Scientist: Which surface of the target, a cytosolic fatty-acid-binding protein from catfish (Siluroidei), does this minibinder cover? Here are the sequences.

Target: MEAFFASWKFVKCENFDDYLKAIGLNDELRSIANVIKPVFTFSQEDDIVVIKTQTVINEHESRFRLGEEFDDKANDGRVCKTIITLDGDKLIQVQKWDSSEATTVREIQDGKLIMVRKCSFVNKTEGL

Starting binder: PNFAFSALFILEQLAELFKKELKKNPNDEKIRKRLEKAMAAIEKAKKKLASMLVTEPEEFEREQ

A model of the two together, with the target as the first chain:
Amino acid sequence: MEAFFASWKFVKCENFDDYLKAIGLNDELRSIANVIKPVFTFSQEDDIVVIKTQTVINEHESRFRLGEEFDDKANDGRVCKTIITLDGDKLIQVQKWDSSEATTVREIQDGKLIMVRKCSFVNKTEGL
Amino acid sequence: PNFAFSALFILEQLAELFKKELKKNPNDEKIRKRLEKAMAAIEKAKKKLASMLVTEPEEFEREQ
């Protein structure tokens, strides 16, 4: 768990701008979007893990114990049931809402935080 | 390529920004149009993510 205790900044790549174009952002909106740089900070206070997300616009903080379910907000503001566990070197986040589930796997590779998200159901717009 | 997690987060941040600006200037049509375009992009990104079961790895670099 200690390897995750740092501040982590999203590494933007050339394909990210192409993705924003594909979903319909014009040049002006893409310019604004490309200035938004989320920073994730992992820390621990006793047995409480704290994940803070910061941008120039706002700040959000999640506080939890590993293996204990808690309420958290998804990116769209929807409250979901979340559990975060440590499986070897990997931090496993499972979020549940309605009949949907999303799994996010984080690990440290060569000093970088690598994140992959997997959804366990299909074709449900509310299930993100 | 799939940046759905980071893209949705950033798009939601754009919408939040424009909602705040619109509160300050409720009759500004330029801000309202920006918000509408951001919300449309959010819906497109959500639909794309829902049709994809696994995202490509997204990388974050240590700041400190």

Colleague: The binder's first helix lies against the target's greasy helical region, around Phe16, Ile32 and Ile36, with its second helix alongside. Its tail pairs as a strand with the target's first and last strands. All structures and outcomes here are computed by prediction, so real binding may differ.

Scientist: What does Ser6Tyr+Leu14Met+Pro57Glu do to the binder?

Colleague: It ranks higher and becomes the best design so far. Ser6 touched only the target's Phe10, whereas the larger tyrosine also reaches Cys13, Phe16 and Pro38. Met14 trades target Ile36 for Leu29, and Glu57 adds target Ile114. Fuller hydrophobic packing may explain the gain, though the three substitutions share the credit.

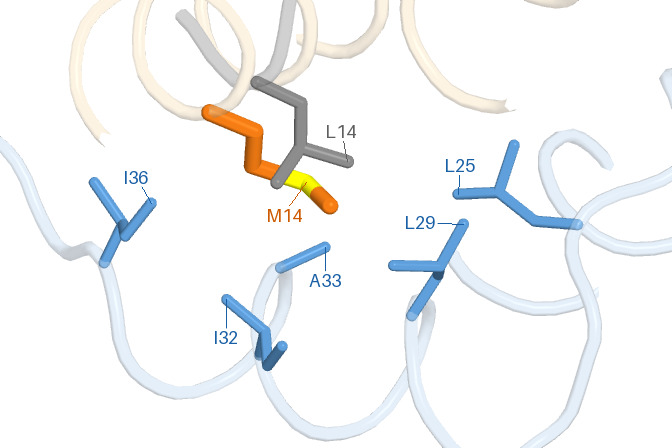
Leu14Met near target Leu29, Ile32, Ala33 and Ile36, with the old side chain gray, the new one orange and target residues blue. Throughout, dashed lines are the polar contacts of just the one model drawn; some don't hold up in repeat predictions, and the text doesn't count them.

Scientist: And Lys20Ile+Arg34Glu+Ala45Tyr?

Colleague: That variant ranks far lower. The binder shifts, losing Lys20's hydrogen bond to the target's Ile57 backbone and Arg34's salt bridge with target Glu28, which a glutamate would tend to repel. Tyr45 settles against target Ile23 and Leu25, apparently without compensating.

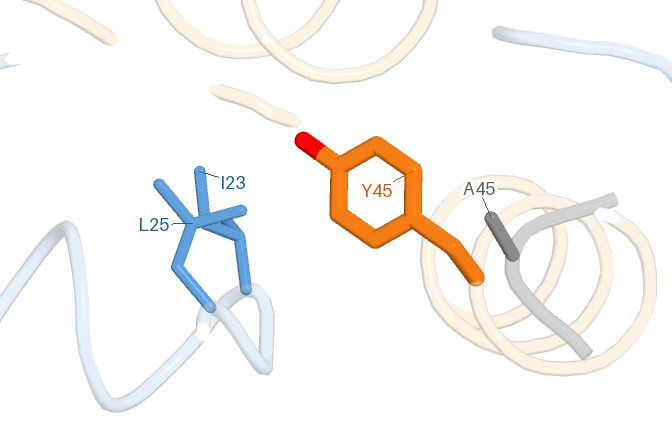
Ala45Tyr with target Ile23 and Leu25.

Scientist: How does Pro1Tyr+Phe9Val+Thr55Gln fare?

Colleague: It is predicted to be severely damaging, and the binder cannot be placed reliably. Its Pro1 and Thr55 made little contact, but Phe9 covered the target's Pro38, Thr53 and Thr55. Shrinking that ring is my main suspect, though there are no new contacts to judge by.

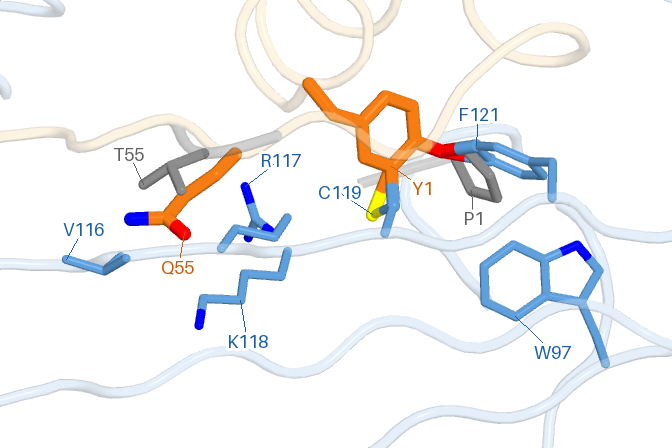
Thr55Gln and Pro1Tyr, with target Trp97, Val116, Arg117, Lys118 and Phe121.

Scientist: What about Phe3Pro+Thr55Glu?

Colleague: The pair is predicted to boost binding, and both are kept. Phe3 only grazed the target's Tyr19, while the compact proline nestles against Cys13, Asn15 and Tyr19. Binder Glu55 now rests on target Lys118, whose charge suits it, and binder Glu57 gains a backbone hydrogen bond with target Glu14.

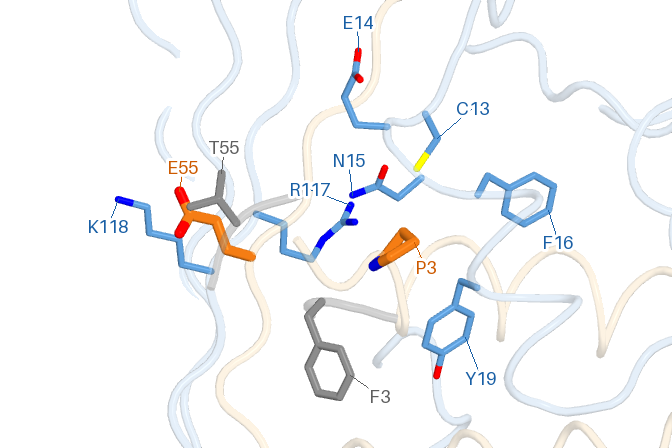
Phe3Pro and Thr55Glu, with target Cys13, Asn15, Tyr19 and Lys118.

Scientist: Does Met14Leu+Lys20Arg+Arg62Pro change anything?

Colleague: It ranks about the same and is not adopted. Leu14 swaps target Leu29 back for Ile36, Arg20 keeps the hydrogen bond to target Ile57, and Pro62 loses target Ala6 but retains Trp8. The main interactions seem preserved.

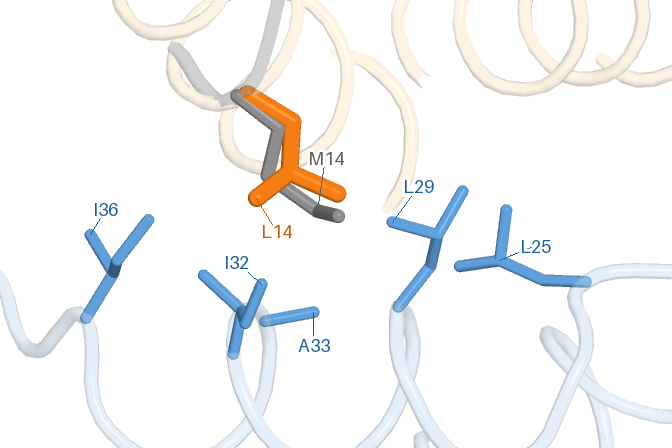
Met14Leu among target Leu29, Ile32, Ala33 and Ile36.

Scientist: Where does Lys44Asn+Phe60Leu+Arg62Lys land?

Colleague: It is predicted to be tolerated, with no gain to carry forward. Leu60 occupies the same pocket as phenylalanine, lined by the target's Trp8, Phe10, Phe40, Leu113 and Met115, so a ring appears optional. Lys62 matches arginine's contacts, and Asn44 hydrogen-bonds to the target's Ile23 backbone instead of packing there.

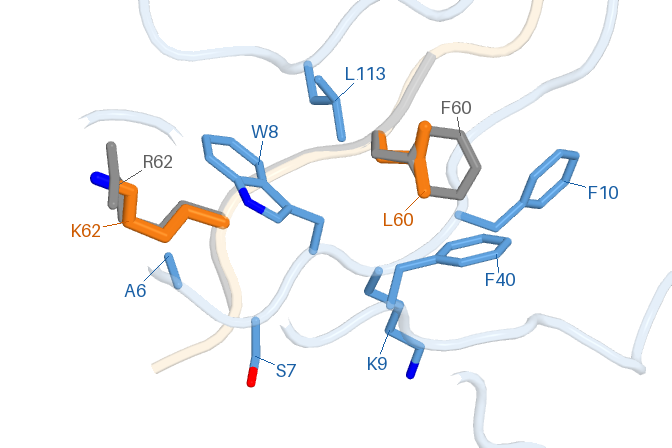
Phe60Leu and Arg62Lys, with target Ala6, Trp8, Phe10, Phe40 and Leu113.

Scientist: Along the binder's strand, what comes of Glu56Ile+Glu58Val+Glu61Asp?

Colleague: These are predicted to diminish binding. Glu56 and Glu58 both formed salt bridges with the target's Arg117. Their hydrophobic replacements keep the backbone pairing and add some packing, but cannot balance that charge. This probably outweighs Asp61's new salt bridge with target Lys112.

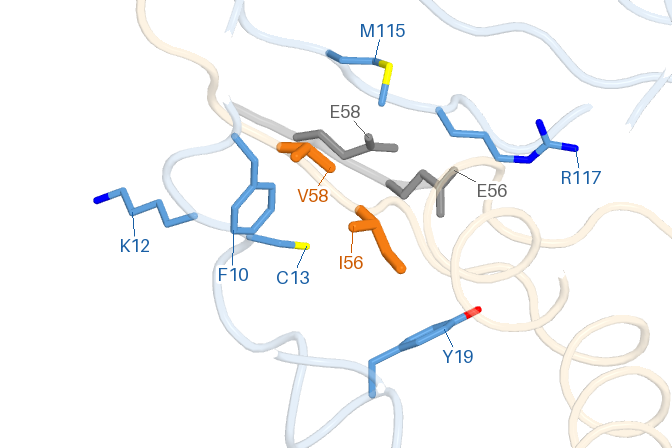
Glu58Val and Glu56Ile, with target Phe10, Tyr19, Met115 and Arg117.

Scientist: And Glu16Ser+Leu49Gln, in the helices?

Colleague: The ranking hardly moves, so neither is kept. Ser16 gives up glutamate's hydrogen bond to target Asn58 and most contact with Ile57, while Gln49 largely lets go of target Phe121. Those contacts seem dispensable.

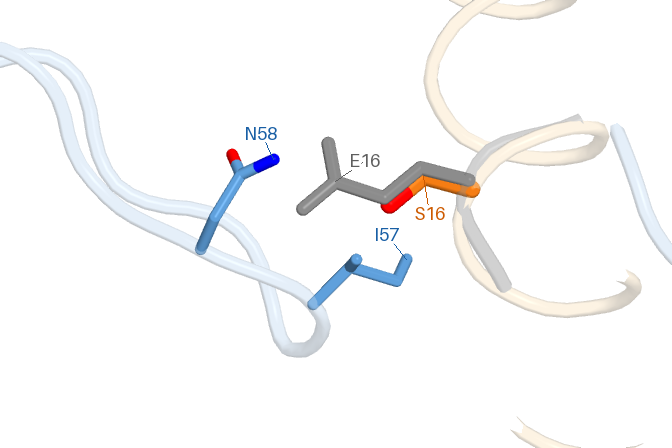
Glu16Ser beside target Ile57 and Asn58.

Scientist: How about Glu61Asp+Glu63Arg?

Colleague: It ranks level with the best design so far, which stays. Asp61 again pairs with target Lys112, Arg63 adds contact with target Val39, and both keep their backbone hydrogen bonds. Since Asp61 is tolerated here, the earlier drop more likely came from replacing Glu56 and Glu58.

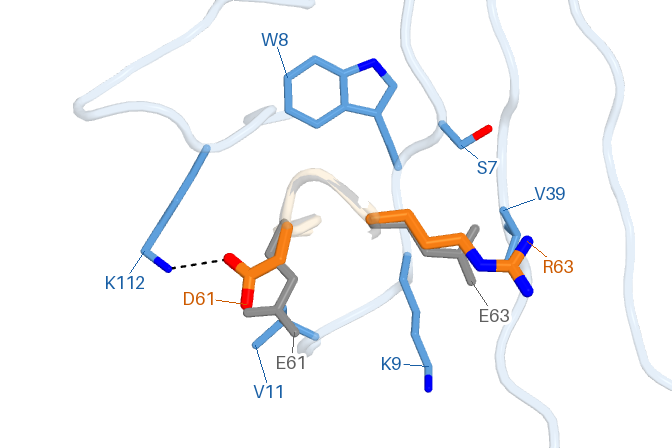
Glu61Asp and Glu63Arg, with target Ser7, Lys9, Val39 and Lys112.

Scientist: What happens with Leu11Ser+Glu59Asp+Arg62Phe?

Colleague: This variant ranks lower. Ser11 loses leucine's contact with target Leu25, and the binder's strand slides: Phe62 takes the pocket that held Phe60, while Asp59 leaves target Lys112 for the like-charged Glu14. A second hydrophobic anchor may pull the strand out of register.

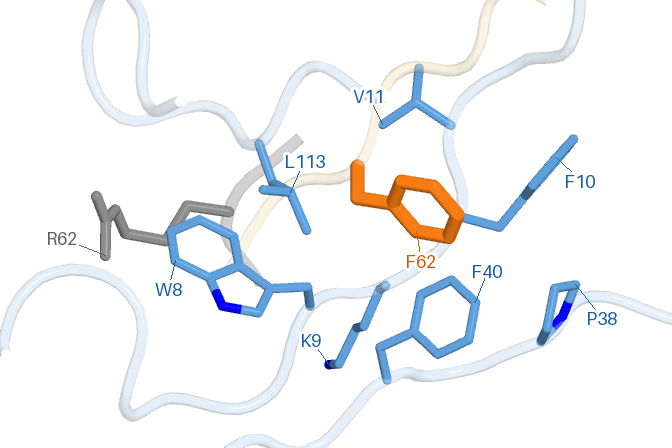
Arg62Phe with target Trp8, Phe10, Phe40 and Leu113.

Scientist: What is the outlook for Met14Leu+Leu53Pro+Phe60Tyr?

Colleague: It is predicted to be advantageous and becomes the best design so far. Leu14 regains target Ile36, Pro53 touches target Ser120 as leucine did, and Tyr60 stays in the pocket, minus the contact with target Met115. These small changes do not explain the gain, although proline might stiffen the loop leading into the binder's strand.

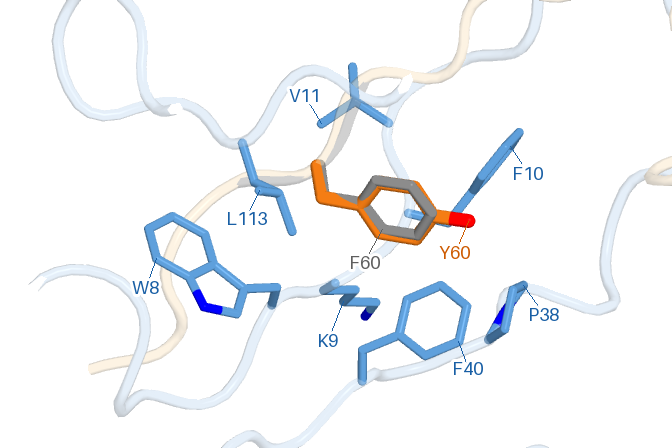
Phe60Tyr with target Trp8, Phe10, Phe40 and Leu113.

Scientist: And Leu11Glu+Glu16Arg+Glu57Asn?

Colleague: Predicted binding diminishes sharply. Leu11 lay against the target's Leu20 and Leu25, whereas glutamate leaves that greasy patch and sits near the like-charged Glu28. Arg16 makes no lasting contact, and Asn57 loses target Ile114 and Val116. As serine was tolerated at 16, lost contacts at 11 and 57 seem likelier causes.

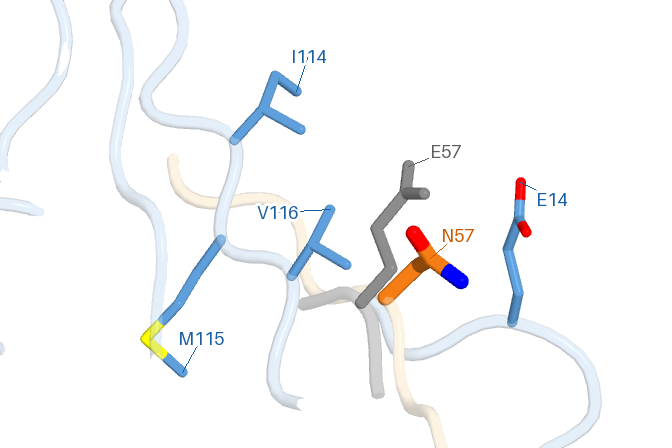
Glu57Asn with target Glu14, Ile114 and Val116.

Scientist: How does Leu17Phe+Glu59Gly compare?

Colleague: It ranks much lower. Phe17 still touches target Ile57. Gly59 keeps its backbone hydrogen bonds but loses the salt bridge with target Lys112 and the packing on Val11, Lys12 and Ile114. Glycine also makes strands floppy, so it is the more plausible cause.

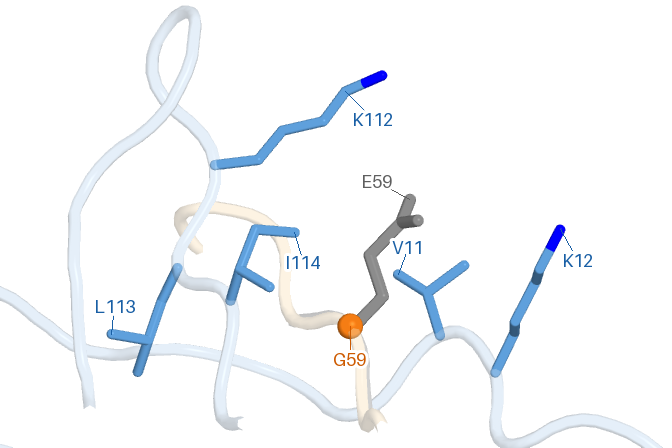
Glu59Gly with target Val11, Lys12, Lys112 and Ile114.

Scientist: What follows from Glu56Arg+Glu61Asn+Arg62Ala?

Colleague: Together they are predicted to be very damaging. Arg56 puts a positive charge by the target's Arg117, losing both the salt bridge and the backbone pairing. Asn61 loses its backbone bond to target Lys9, and Ala62 keeps only target Trp8. The binder's strand seems loosened at both ends.

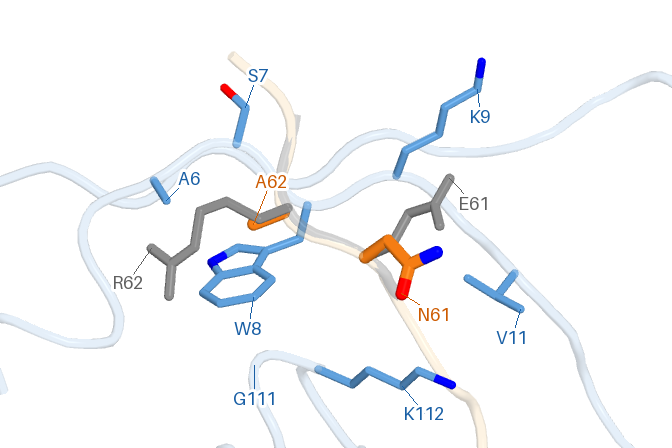
Glu61Asn and Arg62Ala, with target Ala6, Trp8, Lys9 and Val11.

Scientist: In the first helix, what about Gln13Met+Glu16Tyr?

Colleague: The pair ranks lower. Gln13 hydrogen-bonded to the target's Thr55 and Asn58, and methionine offers only packing. Tyr16 also loses the bond to target Asn58, but so did the tolerated serine, which points toward Gln13, although tyrosine's bulk could contribute.

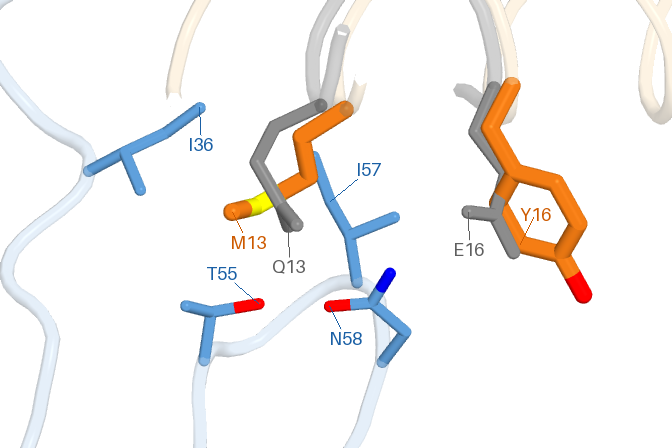
Gln13Met and Glu16Tyr, with target Ile36, Thr55, Ile57 and Asn58.

Scientist: And Tyr6Met+Glu58Ala?

Colleague: This is predicted to diminish binding. Met6 no longer reaches target Pro38 as tyrosine did, and Ala58 loses both the packing on target Met115 and the salt bridge with Arg117. Either could account for the drop.

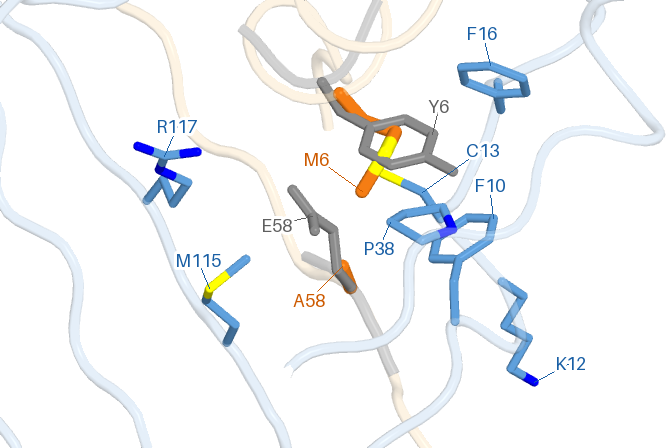
Glu58Ala and Tyr6Met, with target Phe10, Pro38, Met115 and Arg117.

Scientist: Which design is best overall?

Colleague: The one carrying Phe3Pro+Ser6Tyr+Leu53Pro+Thr55Glu+Pro57Glu+Phe60Tyr, with position 14 back at leucine. It ranks far higher than the start, and its interface is confidently predicted.

Final binder: PNPAFYALFILEQLAELFKKELKKNPNDEKIRKRLEKAMAAIEKAKKKLASMPVEEEEEYEREQ

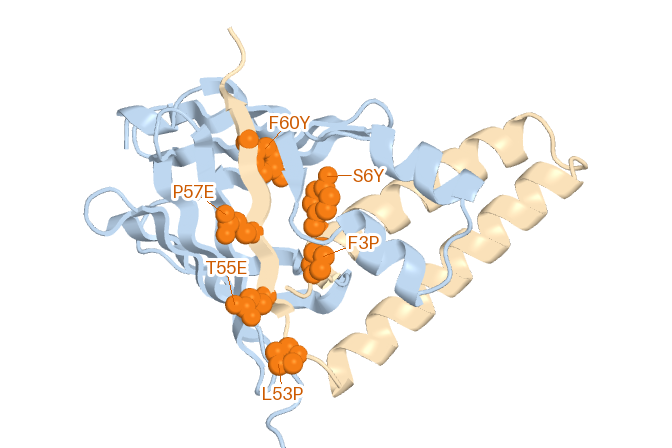
The final complex, with the target pale blue, the binder pale orange and side chains that differ from the start as orange spheres.

Scientist: So what does this target want from a binder?

Colleague: Substitutions always came in groups, so individual preferences are inferences. In the binder's first helix, the predictions favor aromatic rings at 6 and 9, hydrophobic side chains at 10, 11 and 14, and glutamine at 13 for hydrogen bonding. They also favor a positive charge at 34, facing target Glu28, and lysine or arginine at 20.

In the binder's strand, they favor unbroken backbone pairing, glutamates at 56 and 58 for target Arg117, and another at 59 for target Lys112. One hydrophobic anchor belongs at 60, where leucine, phenylalanine and tyrosine all fit. They disfavor shrinking Phe9, making position 11 polar, removing or reversing those charges, putting glycine at 59, and adding a competing aromatic anchor at 62.